Student: The target is a bacterial cold-shock protein: MSKGTVKWFNNQKGYGFICDEEGNDLFVHYSGIVSEMEYKTLKEGAEVEYEVSEGDKGPQAVNVKAV

The starting antibody Fv, numbered sequentially along each chain, is: VH: EVKLEESGGGLVQPGGSMKLSCVASGFTLSNSIINWVRQSPEKGLEWVAEILTSAYPSGTHYAESVKGRFTISRDDSKSSVYLQMNNLRPEDTGIYYCTRFEHSYFDYWGQGTLVTVSA VL: DIVLTQSPASLAVSLGQRATISCRASESLYDNSRQRLNWFQQKPGQPPKLLIYSGSNLHSGVPARFSGSGSGTDFSLNIHPMEEDDIAMYFCQQTHGEEDTFGGGTKLEIK

The two are predicted to dock like this:
Amino acid sequence: MSKGTVKWFNNQKGYGFICDEEGNDLFVHYSGIVSEMEYKTLKEGAEVEYEVSEGDKGPQAVNVKAV
Amino acid sequence: EVKLEESGGGLVQPGGSMKLSCVASGFTLSNSIINWVRQSPEKGLEWVAEILTSAYPSGTHYAESVKGRFTISRDDSKSSVYLQMNNLRPEDTGIYYCTRFEHSYFDYWGQGTLVTVSA
Amino acid sequence: DIVLTQSPASLAVSLGQRATISCRASESLYDNSRQRLNWFQQKPGQPPKLLIYSGSNLHSGVPARFSGSGSGTDFSLNIHPMEEDDIAMYFCQQTHGEEDTFGGGTKLEIK
């Protein structure tokens, strides 16, 4: 489990980037956000916890939740 | 230094096909979102297509005017993004730029490659 | 699609004076605490160059005589004082909708 800050997120397009504790950018798609709401969004600048998915296609943030 | 270089443009007849290439250097293409934007005197600047990072391979999006005819793809091993254009029409004529989408804006653009669709 | 209407289509401004270019969107561009409207400069034979992002933020390396303002549906680009180097086409762009769109452009000239 990792921590970071939402660098930017476009609510209409449904994607953005998280800045990890080392200053690296990590892609996040809305499908990886943990939320009770149907329309999953992230506030820019929010602190988040997440897991890194390292599948065949490169890293992205999954199970992302605000803290 | 971030650099994007387009190639593959030229003259093509209506109904023809053409594949554009965008070679990237100076950044990690696999963690980058790339778009194609075209420009013509008649229509000005038009967004054409987007491909998300390699972590989300189904993340391709197209302008309605090109949907079903154009396919954006990437080959990270060659640091390249492609635009396959089929069933070309005269209104597809323009300068095609590849550009990097960062922080909700296009921060780097290539010099463009000219596509002319004419009988 | 979100329509961006720029005005004027052409503008001539004396050196040292203020140039003001308007961009009106067909719907609000506010999202996630950000006005999703950008401004670009384009000189002949060159790709567009980013000037202003998120309505009013000056992009790195852009002279302070450029400024952006507005919110929701109404936005402006200001250039003051006008310099010879500012002769160009100017475009607004929105990144709020699923499809990005651009304004029709404003040609800026020296009077």

All structures and outcomes here come from computational prediction, not from an assay. What does VH E50I/T53W do?

Tutor: It ranks far lower, so the starting design remains the baseline. There, VH E50 hydrogen-bonds to target Y15 and VH T53 rests against target F27. Isoleucine cannot make that bond and tryptophan may crowd the site, but the variant has no reliable pose, and neither edit can be blamed alone.

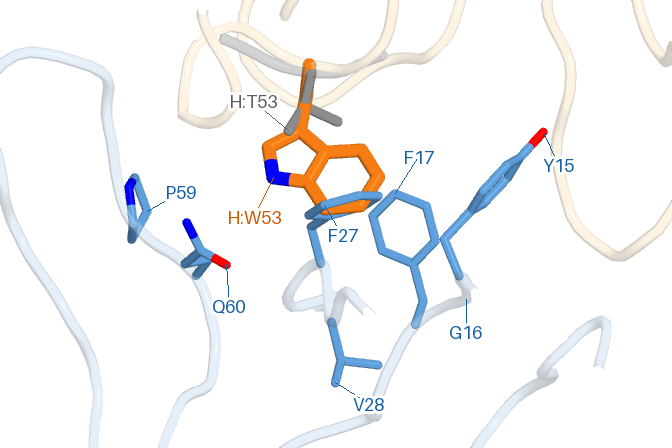
VH T53W is overlaid on the earlier pose near target Y15, F17 and F27, with the old side chain gray, the new one orange and target residues blue. Throughout, dashed lines are the polar contacts of just the one model drawn; the discussion ignores those that don't recur across predictions.

Student: What about VL D31L?

Tutor: It is computed to be strongly unfavorable. VL D31 hydrogen-bonds to both the side chain and backbone of target N11. Leucine's side chain can do neither, a plausible cause, though this variant cannot be placed with confidence either.

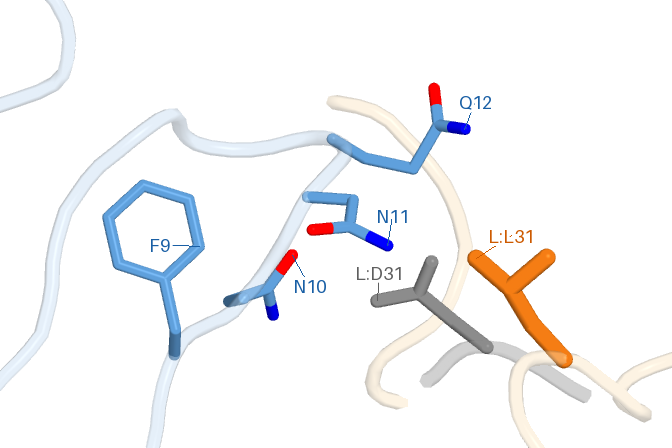
VL D31L is overlaid on the earlier pose beside target N10, N11 and Q12.

Student: And VH F101Y?

Tutor: It ranks about level, so the baseline stands. Either ring lies against target W8, K13 and Y15, and the added hydroxyl finds no new partner.

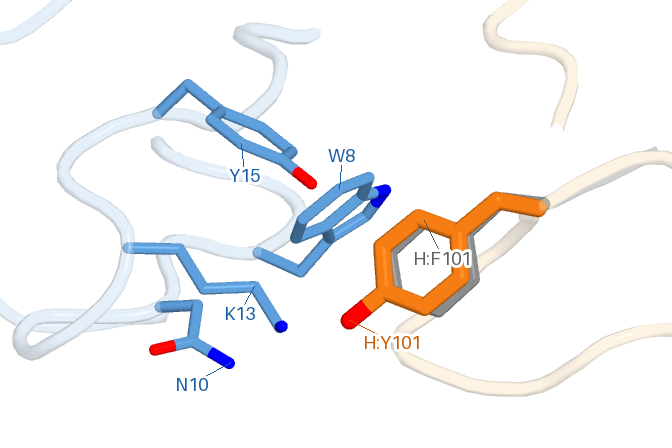
VH F101Y is shown with target W8, K13 and Y15.

Student: How does VL R36W fare?

Tutor: It comes out ahead and becomes the baseline. Arginine's salt bridge to target E44 and hydrogen bond to the target F9 backbone give way to tryptophan packing across target W8, F9 and N10. Elsewhere, VH S104 replaces VH H103 against target W8, and VL D31 loses its bond to the target N11 backbone. Covering this aromatic patch with a broad ring seems to outweigh the polar losses.

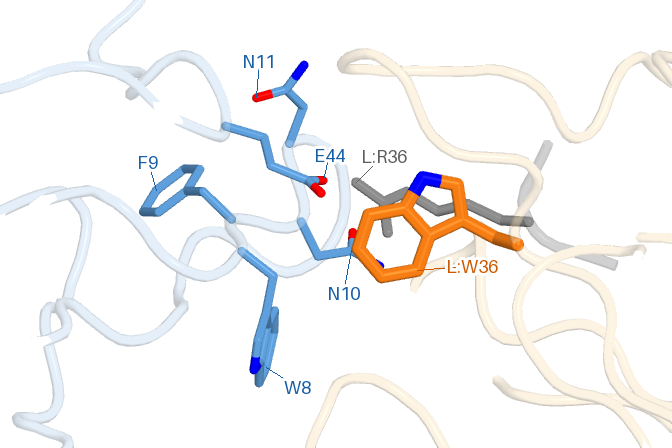
VL R36W is shown with target W8, F9, N10 and E44.

Student: What happens with VL D31E?

Tutor: It ranks lower and is dropped. Glutamate keeps the charge and a hydrogen bond to target N11, so its own contacts don't explain the result. Neighboring VL N32 changes its bonding partners, hinting that the extra length disturbs the loop.

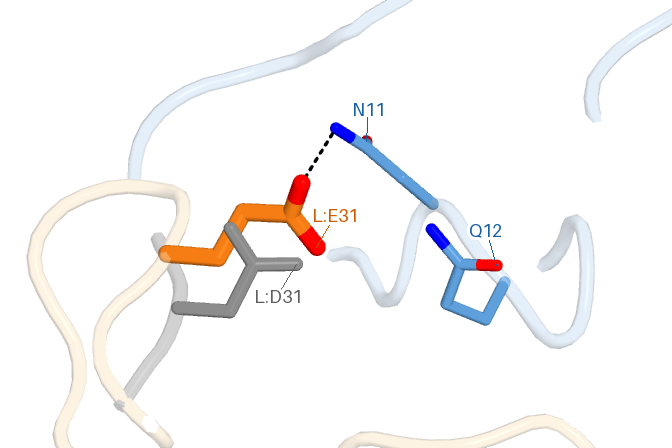
VL D31E appears beside target N11 and Q12.

Student: And VH H103S?

Tutor: The prediction is essentially unchanged, and histidine stays. It hydrogen-bonds to target K7 and lies against it, whereas serine touches target W8. One contact may compensate for the other.

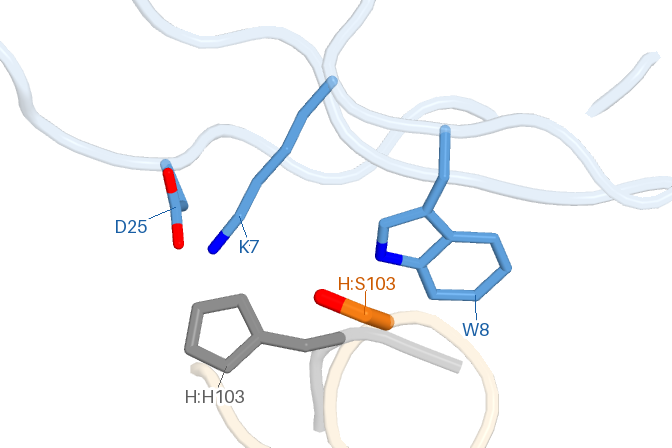
VH H103S is shown near target K7, W8 and D25.

Student: What does VH S30R/Y56F give?

Tutor: The pair is computed to be favorable, and both edits join the baseline. VH S30 has no lasting target contact, while arginine reaches the backbone of target D56. VH F56 keeps tyrosine's packing against target F27 and H29 but gives up the hydrogen bond to H29. The gain could come from either edit or both.

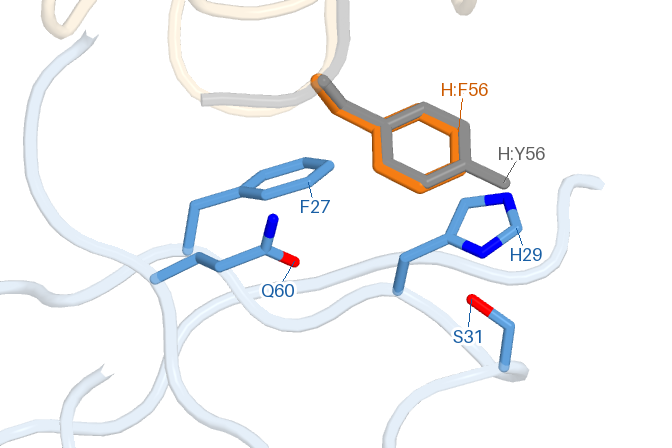
VH Y56F is shown with target F27 and H29.

Student: How about VL D100Y?

Tutor: It comes out behind, so aspartate stays. VL D100 forms a salt bridge with target K13. Tyrosine instead leans on that lysine and hydrogen-bonds to target Y15. Although VH E50 picks up a salt bridge to target K13, the rearrangement apparently fails to replace the original charge pair.

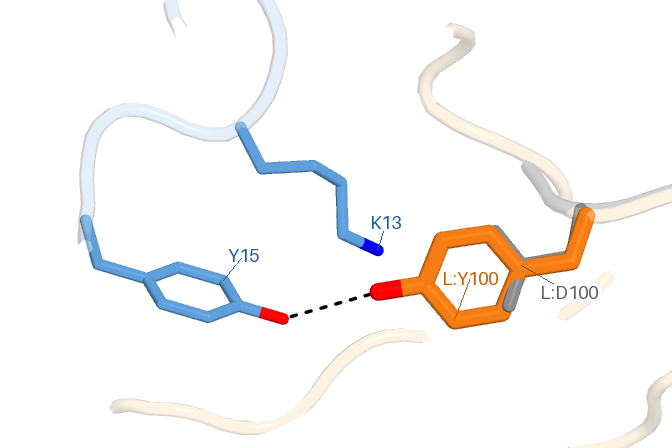
VL D100Y appears with target K13 and Y15.

Student: And VH A55S together with VL T95N?

Tutor: That variant ranks about the same, and neither edit is kept. VH S55 retains alanine's backbone bonds to target K57 and Q60 and adds a bond to the target P59 backbone. VL position 95 bonds to target N10 through its backbone, which asparagine also does. Some packing is lost elsewhere, and the extra hydrogen bond brings no evident net benefit.

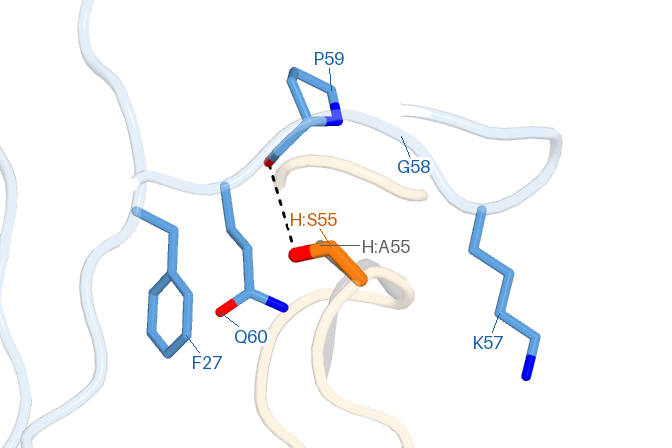
VH A55S is shown beside target K57, G58, P59 and Q60.

Student: What does VH T53V do?

Tutor: It ranks higher and is carried forward. Valine sits against target F27 as threonine does, with a methyl in place of the hydroxyl. A nonpolar group of similar size probably suits that aromatic ring better. The gain comes even though VH R30 loses its bond to target D56.

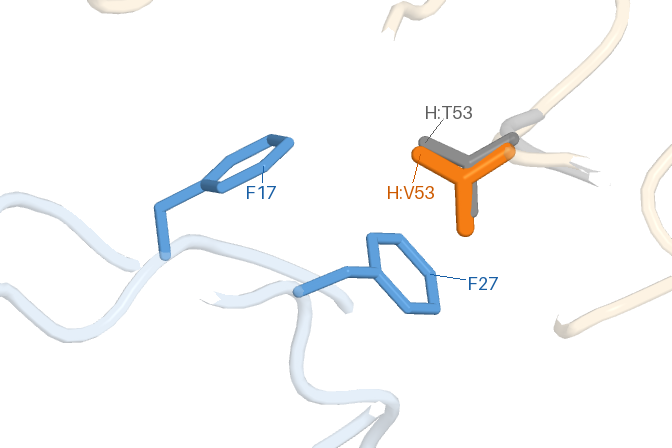
VH T53V is shown with target F17 and F27.

Student: What about VH A55W?

Tutor: It comes out far behind in the prediction and is discarded. Tryptophan spreads over target K57 through Q60, but alanine's backbone hydrogen bonds to target K57 and Q60 disappear. Since serine preserves them, the likely problem is bulk holding the two loops apart.

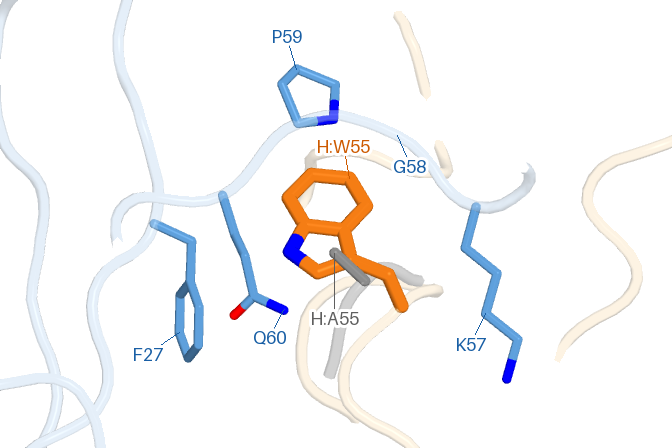
VH A55W appears beside target K57, G58, P59 and Q60.

Student: And VH F101E?

Tutor: It is computed to be roughly neutral, leaving the baseline as it is. Phenylalanine rests on target W8 and Y15, while glutamate only grazes them. With tyrosine also tolerated, this position seems to contribute less than its aromatic contacts suggest.

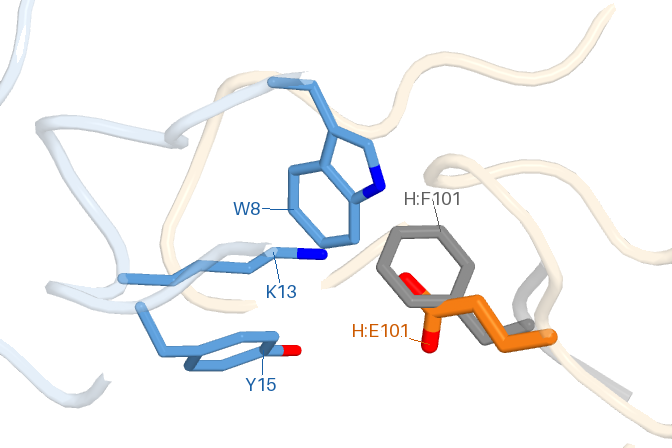
VH F101E is shown with target W8, K13 and Y15.

Student: How does VL D31K/D100N fare?

Tutor: It ranks much lower, and both aspartates stay. Lysine at VL 31 loses the hydrogen bond to target N11 and scarcely reaches the surface. Asparagine at VL 100 reduces the salt bridge with target K13 to a hydrogen bond. Both losses may matter, but their shares cannot be separated.

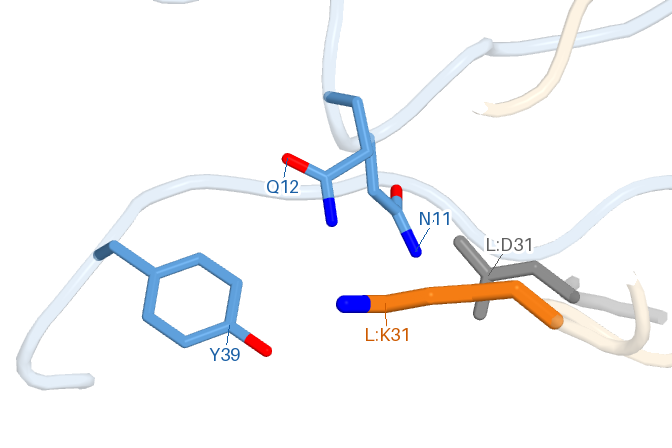
VL D31K is shown near target N11, Q12 and Y39.

Student: What happens with VH R30K?

Tutor: It comes out about even, so arginine remains. In this baseline, arginine only brushes target K57 and G58, and lysine settles against G58. Neither makes a hydrogen bond here, which may be why they are interchangeable.

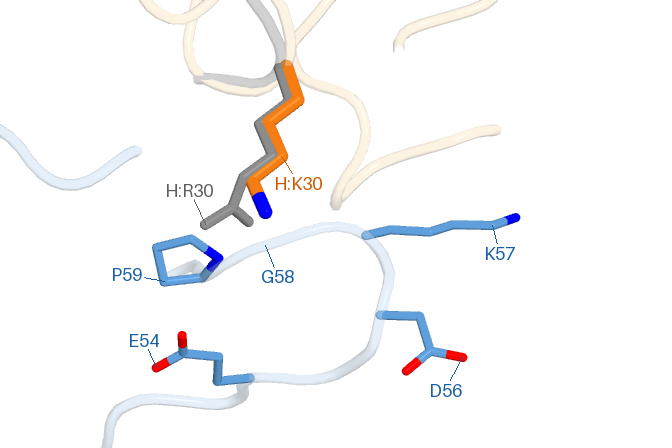
VH R30K appears near target D56, K57 and G58.

Student: And VL D100H?

Tutor: It is computed to be unfavorable and is not kept. Histidine touches target K13 and hydrogen-bonds to it, but the salt bridge is gone, as is VH E50's packing against target Y15. As with tyrosine, contact with the lysine seems a poor substitute for an opposite charge.

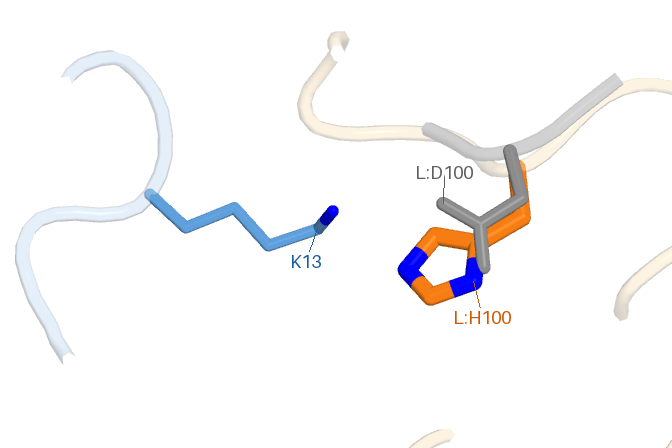
VL D100H is shown with target K13.

Student: Which design is best overall?

Tutor: The one carrying VH S30R/T53V/Y56F and VL R36W, which ranks far higher than the start and has a confidently predicted interface: VH: EVKLEESGGGLVQPGGSMKLSCVASGFTLRNSIINWVRQSPEKGLEWVAEILVSAFPSGTHYAESVKGRFTISRDDSKSSVYLQMNNLRPEDTGIYYCTRFEHSYFDYWGQGTLVTVSA VL: DIVLTQSPASLAVSLGQRATISCRASESLYDNSRQWLNWFQQKPGQPPKLLIYSGSNLHSGVPARFSGSGSGTDFSLNIHPMEEDDIAMYFCQQTHGEEDTFGGGTKLEIK

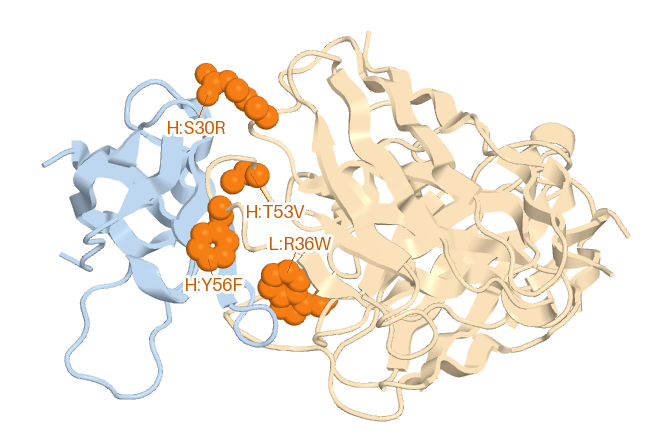
The final complex shows the target in pale blue and the binder in pale orange, with side chains that differ from the start as orange spheres.

Student: So what does this target want from a binder?

Tutor: The predictions favor nonpolar cover for its exposed aromatics: tryptophan at VL 36 over target W8 and F9, and compact valine at VH 53 against target F27. A ring at VH 56 meets target F27 and H29, though phenylalanine's advantage is seen only alongside VH S30R.

Around that cover, they favor short acidic side chains, with VL D31 hydrogen-bonding to target N11 and VL D100 pairing with target K13. VH 55 is best kept small so its backbone can reach target K57 and Q60, while VH 30, 101 and 103 tolerate some variety.

They disfavor bulk at VH 55, the VH E50I/T53W combination, losing the negative charge at VL 100, and replacing VL D31, even with glutamate.